A binder for this site on the AAA domain-containing protein from Paenibacillus has to cover a largely nonpolar surface, built from strands and neighbouring helices, while accommodating the tyrosine hydroxyls, amides and charges scattered through it. Hydrophobic side chains gain from being buried there, but any polar group buried with them gives up water and needs another partner. The structures and binding effects described here all come from computation, and none has been measured.

Target sequence: MIILISGNSCTGKTYMSQQLLEKYKIPYLLVDHLKMGLYRGVNNIGFTPLDSNEVIGEKLWPILKGIIMTNIENDQNIIIEGCYILPHHTKDIEKPYSDHVFQYFSDFRQIILGIIFNQRLKPIEMQ

Starting binder sequence: NGLSDQEIRDIVSDFRGIIDELGLDVDEAERILLKYGKKLSEQNAVMLLITIILSMEQGLDAEELAKTFARPVNQ

Predicted starting complex, target first:
């Protein structure tokens, strides 16, 4: 089973659940780590970290798709989280692989401004 | 193979802090996982619970998604 969390808001929630991911042995991939690894490790990868999410996303997607398909073929669960998985990317996944992929779009662009507390989280300003 | 009601409740209890932080109904999440998660491995039941939480947070039908997740893989 593949869970895709698209968006830039998952830091607090994902961080809070890290101990649970370790307890239940659920593999977890931050797309930002993959991006930086490819940027640093592959000559002429075709993007920089300053490029738009669309530019970076188009370069990363074939690689992410390969990771998704390999996990499905090996009957392995994984959670993949990042803002570079765009809405049109998962349409590229065909049956039977698409039956194993669950995508969620997170609006948690909130920065809790350095304060973790009992207040409900609010979306970050778009600017 | 399979999980008891108490094992399901223990899984939900582990995620209660996250569910409460998101303002979601813990009892509804537990009800869905009790209904559809018992025939799963522990790891798959946790994966199902994560999809329930994310579906509820995004206003999707979590129970309908849980039915899809719980379908026999060997058919």
């Amino acid at each position: 089973m593949i869970i895709l969390i698209s968006g830039n808001s998952c830091t607090g929630k994902t961080y809070m659940s890290q101990q649970l991911l370790e307890k239940y042995k659920i593999p977890y991939l931050l797309v930002d780590h993959l991006k930086m690894g490819l940027y640093r490790g592959v000559n002429n990868i075709g993007f920089t970290p300053l490029d738009s999410n669309e530019v970076i996303g188009e370069k990363l997607w074939p690689i992410l798709k390969g990771i998704i398909m390999t996990n499905i073929e090996n009957d392995q669960n994984i959670i993949i989280e990042g803002c570079y998985i765009l809405p049109h990317h998962t349409k590229d996944i065909e049956k039977p692989y698409s039956d194993h992929v669950f995508q969620y779009f997170s609006d948690f662009r909130q920065i809790i401004l350095g304060i973790i507390f009992n207040q409900r989280l609010k979306p970050i300003e778009m600017q | 193979n399979g999980l008891s009601d108490q094992e399901i409740r223990d899984i939900v209890s582990d995620f209660r802090g996250i569910i409460d932080e998101l303002g979601l109904d813990v009892d509804e999440a537990e009800r869905i996982l009790l209904k559809y998660g018992k025939k799963l491995s522990e790891q798959n039941a946790v994966m199902l619970l994560i999809t329930i939480i994310l579906s509820m947070e995004q206003g999707l039908d979590a129970e309908e998604l849980a039915k899809t997740f719980a379908r026999p893989v060997n058919q």

In the starting model, binder helix 3 runs across the target's strands. Its M47, I50, T51 and L54 cover a patch that includes target I3, I5, I79 and Y104, while Q43 and N44 hydrogen bond to target N77. Binder helix 1 meets target L20, K23 and Y24, and helix 4 reaches target M1 and F102 through F69. Each round applies one mutation to the parent sequence, the best design up to that point, and is judged against it.

Round 1 changes Q to N at position 58, in binder helix 3, and is predicted to be neutral. The glutamine lies against target Y104 and F105 and hydrogen bonds to the F105 backbone. Asparagine, one carbon shorter, gives up these contacts and meets target I111 as the binder shifts. New contacts from binder T51 to target F102 and from binder V73 to target H100 may offset the loss. The parent sequence is kept.

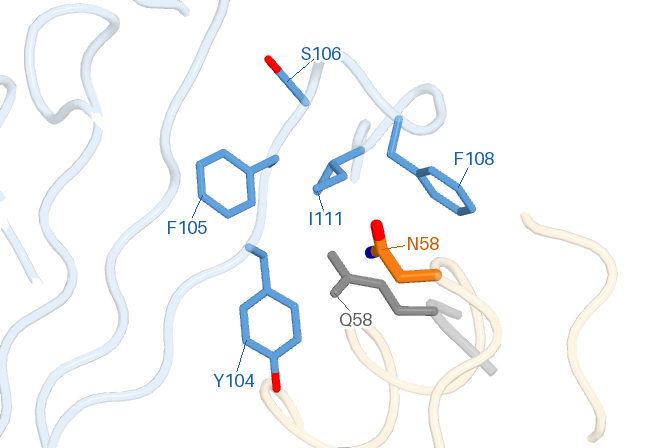
Q to N at binder position 58, with the old side chain in gray, the new one in orange, and target residues including Y104, F105 and I111 in blue. Dashes in these pictures mark polar contacts in a single prediction; the text follows the consensus of the predictions, so the two can differ.

In round 2, L to R at position 22 is predicted to weaken binding severely. The leucine, in helix 1, has no consistent target contact, and the arginine only grazes target R120. The binder moves, and despite new contacts, including a salt bridge from binder E30 to target K23, binder I11 leaves target Y24 and binder D14 loses target L20 and K23. A positive charge near another arginine may be unfavorable, or the leucine may help hold helix 1 in place. The mutation is discarded.

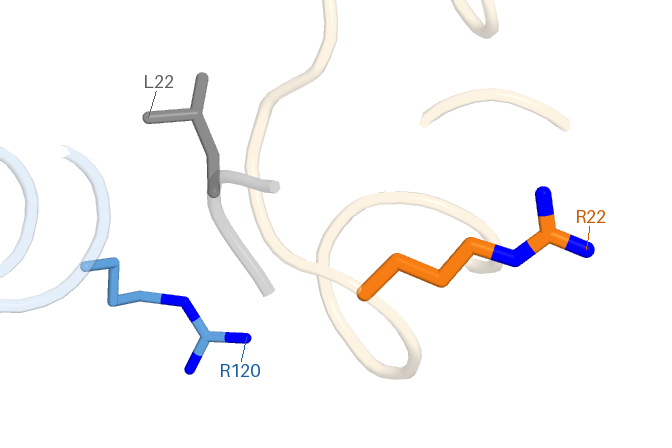
L to R at position 22 with target R120, the old binder superimposed on the new pose.

Round 3, D to W at position 14, is predicted to be deleterious. This helix 1 aspartate contacts target L20 and Y24, forms a salt bridge with K23 and hydrogen bonds to Y24. Tryptophan still lies against K23 and Y24 but makes neither polar interaction. In the shifted pose, binder I11 and F15 lose their hold on the same target helix, and new contacts from binder I18 to target I111 and I115 evidently do not compensate. The aspartate stays.

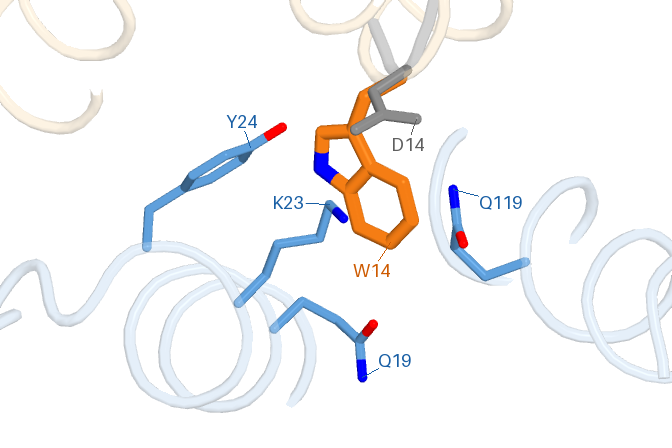
D to W at position 14 near target K23 and Y24, with the old binder overlaid on the new pose.

No appreciable change in binding is predicted for round 4, E to Q at position 21. Neither side chain at this helix 1 position maintains a target contact, so the charge appears to matter little. The pose shifts and picks up the F102 and H100 contacts seen in round 1, again without net gain, and the parent sequence stands.

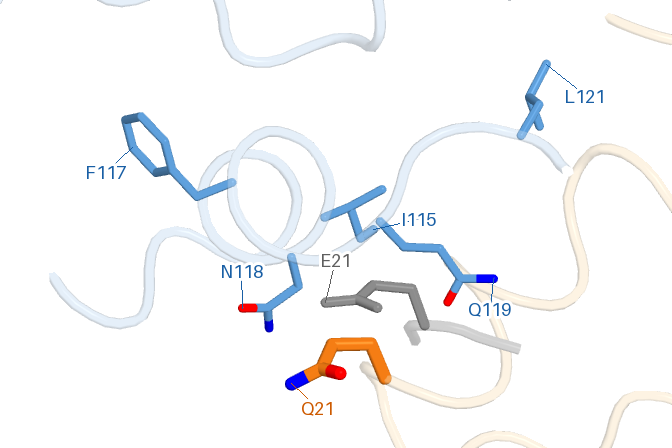
E to Q at position 21, shown with target I115, F117 and Q119.

Round 5 makes D to I at position 14, which is predicted to weaken binding. Isoleucine touches target K23 and Y24, but the salt bridge, hydrogen bond and L20 contact are gone, and binder I11 again separates from Y24 as the pose changes. Two hydrophobic residues of very different size have now fared worse here, which suggests that the carboxylate's pairing with the lysine and tyrosine is what matters. The mutation is dropped.

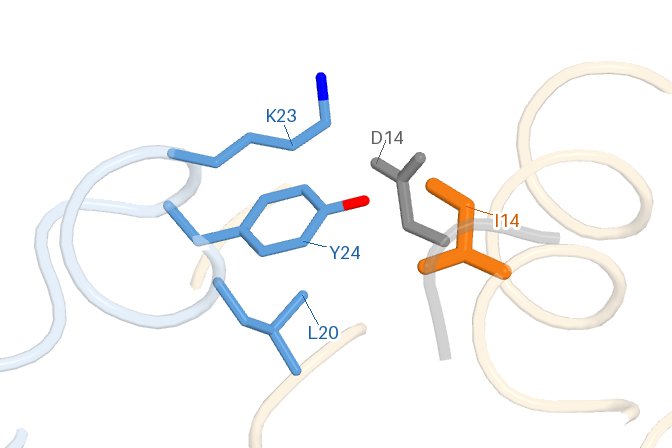
D to I at position 14, beside target L20, K23 and Y24.

In round 6, E to L at position 57 is predicted to be neutral. The glutamate, in helix 3, has no lasting partner on the target, whereas leucine reaches target F108 and I112 in a shifted pose. The pairing is chemically reasonable, and the contacts do not explain why it brings no gain. It is not carried forward.

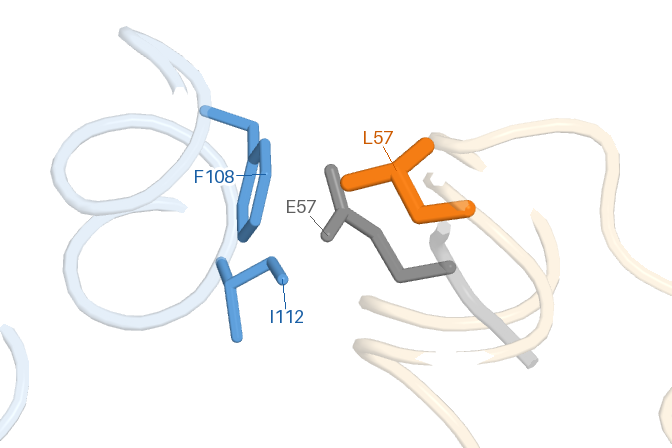
E to L at position 57, with target F108 and I112.

The round 7 mutation, L to F at position 60, is predicted to leave binding about the same. Leucine in this binder loop rests against target Y104. With the binder repositioned, phenylalanine meets target I124 instead, apparently trading one nonpolar contact for another of similar value. The parent sequence retains leucine.

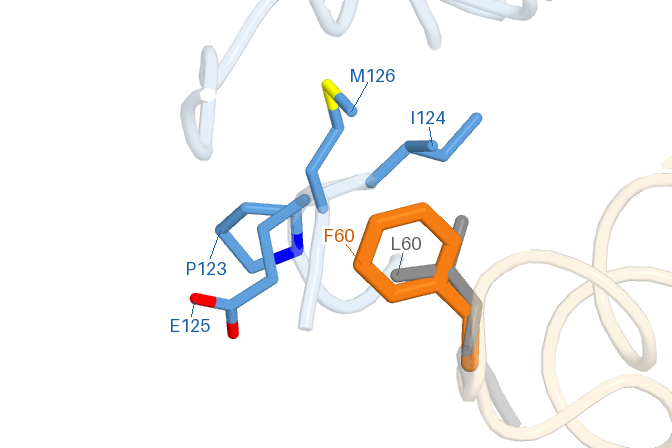
L to F at position 60 near target P123, I124 and M126, the old binder superimposed on the new pose.

For round 8, Q to M at position 43, the predicted effect is deleterious. This helix 3 glutamine hydrogen bonds to target N77 and to the backbone of target Y24 and K25. Methionine has a similar reach and lies against K25 and N77, but it lacks the amide, and the pose shifts. The likely cost is that polar target groups are covered without being satisfied. Glutamine is retained.

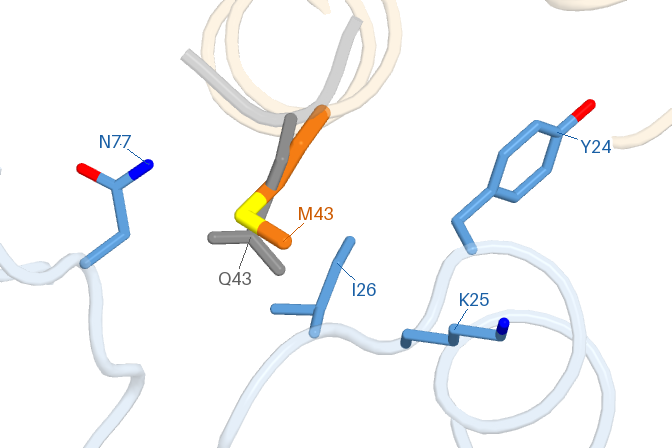
Q to M at position 43, among target Y24, K25, I26 and N77.

Round 9 changes L to Q at position 65 and is predicted to strengthen binding. The leucine, in helix 4, only brushes target Y104, whereas glutamine hydrogen bonds to it. The binder also shifts, bringing its T68 against target F102. One inference is that leucine is poorly suited to this spot and that replacing it lets helix 4 settle against the target; this round alone cannot say whether the hydrogen bond contributes. The variant becomes the parent sequence.

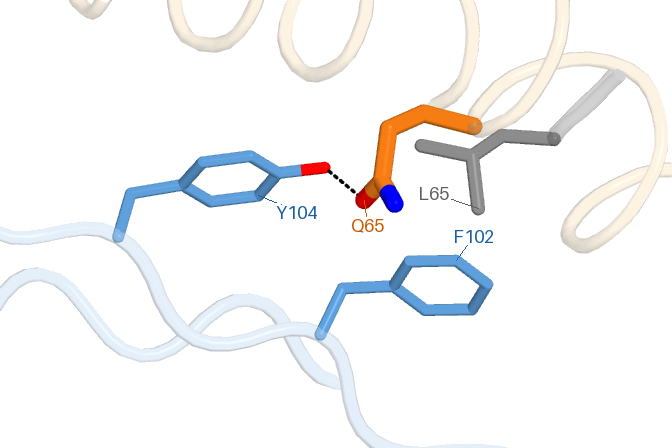
L to Q at position 65, with target F102 and Y104.

Round 10 applies E to Q at position 21 to the new parent sequence, and the prediction is neutral. This time the glutamine contacts target I115, where the glutamate has no regular partner, but that appears to be worth little. Glutamate remains.

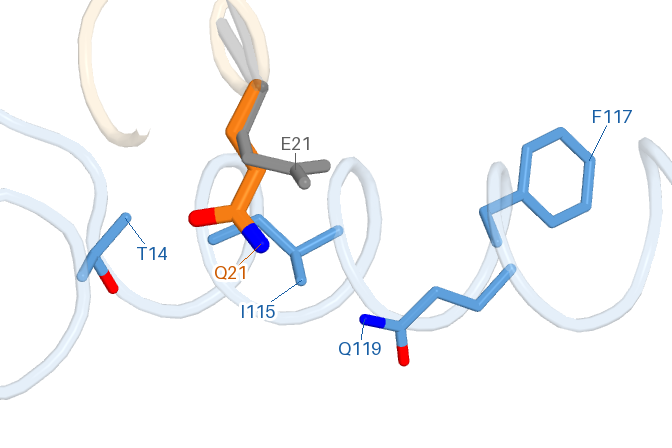
E to Q at position 21, near target I115, F117 and Q119.

In round 11, T to D at position 51 is predicted to have no clear effect on binding. The helix 3 threonine sits against target I3 and Y104, and aspartate replaces that packing with a hydrogen bond to Y104. Binder L22 gains target I112, while binder Q43 loses its bond to the target Y24 backbone. The tyrosine hydroxyl may make a charge tolerable beside the nonpolar patch. The mutation is not adopted.

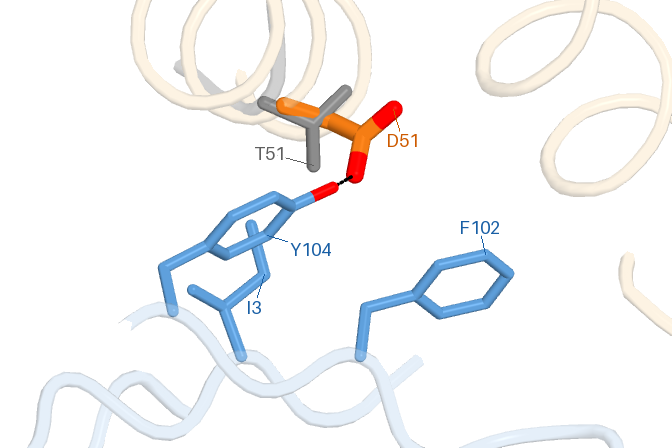
T to D at position 51, shown with target I3, F102 and Y104.

Round 12, M to F at position 47, is predicted to be strongly deleterious. Methionine extends from helix 3 into the center of the site, among target M1, I3, I26, N77 and I79. Phenylalanine keeps most of these neighbours and adds I78 but loses M1, and binder Q43 is parted from target I26 and the Y24 backbone. These changes look modest for so large an effect. A plausible reading is that a rigid ring cannot follow a space that the flexible methionine fills well. Methionine is kept.

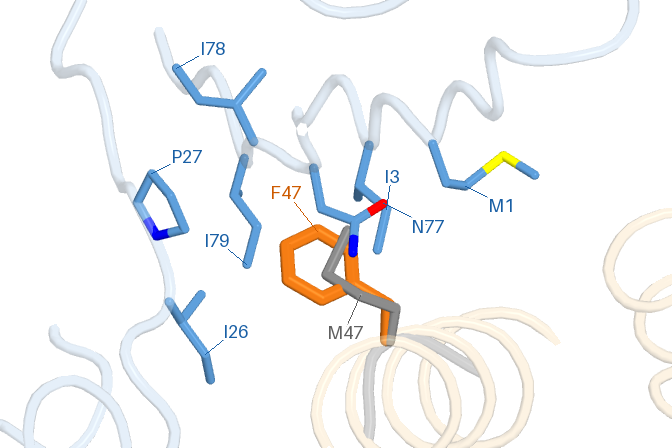
M to F at position 47, surrounded by target residues including M1, I3, I26, N77 and I79.

A beneficial effect is predicted for round 13, P to I at position 72. The proline, in helix 4, makes no persistent target contact. Isoleucine reaches target M1, D99 and H100, and the adjacent binder V73 now meets M1 as well. The gain probably reflects this added packing, and restoring the backbone NH that proline lacks may also steady the helix. This variant, which retains Q65, is the new parent sequence.

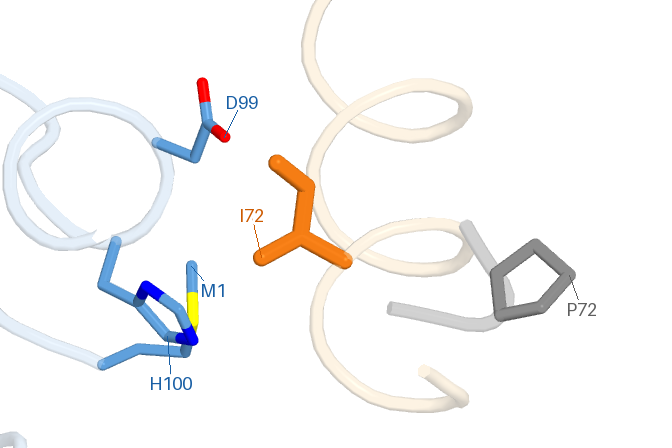
P to I at position 72 with target M1, D99 and H100, the old binder overlaid on the new pose.

Round 14 changes F to M at position 69 and is predicted to be neutral. Both side chains reach from helix 4 to target M1 and F102, and methionine adds I3. Binder T51 meanwhile loses target I3 and gains a hydrogen bond to target Y104. The position seems to accept nonpolar bulk with or without a ring, and the parent sequence is unchanged.

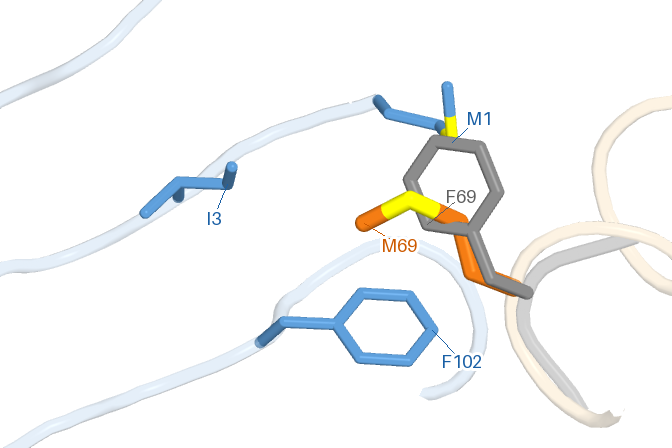
F to M at position 69, against target M1, I3 and F102.

In round 15, Q to A at position 65 is predicted to make little difference to binding. Alanine cannot hydrogen bond to target Y104 and only skims target F102, and binder T51 loses target I3. The glutamine's hydrogen bond therefore looks dispensable, at least with I72 present, and the round 9 gain may owe more to removing leucine. Glutamine stays in the parent sequence.

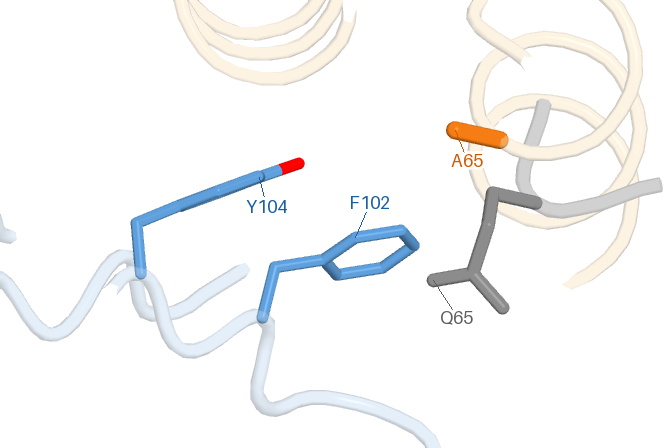
Q to A at position 65, beside target F102 and Y104.

Round 16, N to S at position 44, is predicted to be neutral. Serine at this helix 3 position preserves the hydrogen bond to target N77, although binder M47 loses contact with target M1. Either small polar side chain appears adequate, and asparagine is kept.

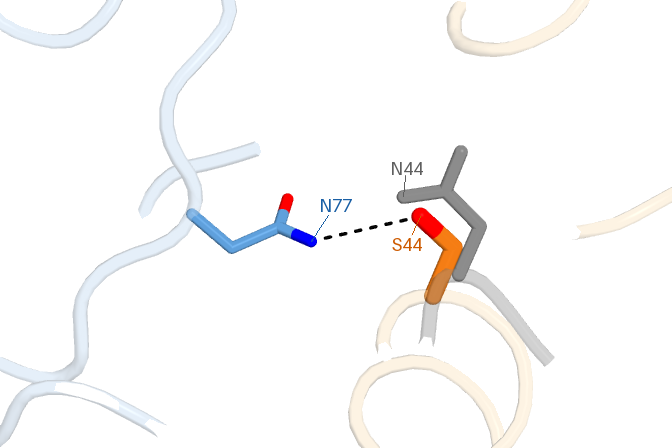
N to S at position 44, with target N77.

The best design overall is the round 13 variant, carrying L to Q at position 65 and P to I at position 72. It is predicted to bind far more strongly than the starting design, and its interface is modelled with confidence.

Final binder sequence: NGLSDQEIRDIVSDFRGIIDELGLDVDEAERILLKYGKKLSEQNAVMLLITIILSMEQGLDAEEQAKTFARIVNQ

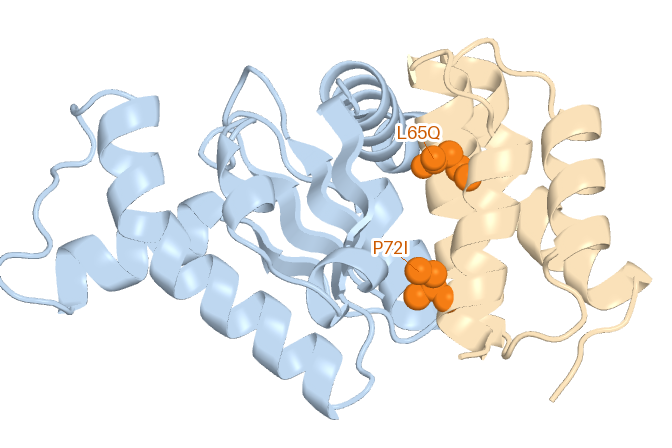
The final complex, with the target in pale blue, the binder in pale orange and the side chains that differ from the start as orange spheres.

The predictions favor a binder with a closely fitted nonpolar center and polar partners at its rim. Binder M47, I50, T51 and L54 cover the target's strands, with flexible methionine much preferred to phenylalanine at position 47. At the rim, the models favor aspartate at binder position 14 for target K23 and Y24, glutamine at 43 for target N77 and the K25 backbone, and a small hydrogen-bonding residue at 44. Along helix 4, they favor isoleucine over proline at 72 and accept phenylalanine or methionine at 69, covering the target around M1, H100 and F102. Glutamine or alanine serves at 65, where leucine is less suitable.

The changes to avoid, on these predictions, are hydrophobic replacements at binder positions 14 and 43, phenylalanine at 47 and arginine at 22, where the retained leucine meets target I111 in the final model. New peripheral contacts from positions 21, 57 and 60 bring no predicted gain, so an added contact is not by itself a sign of a better design.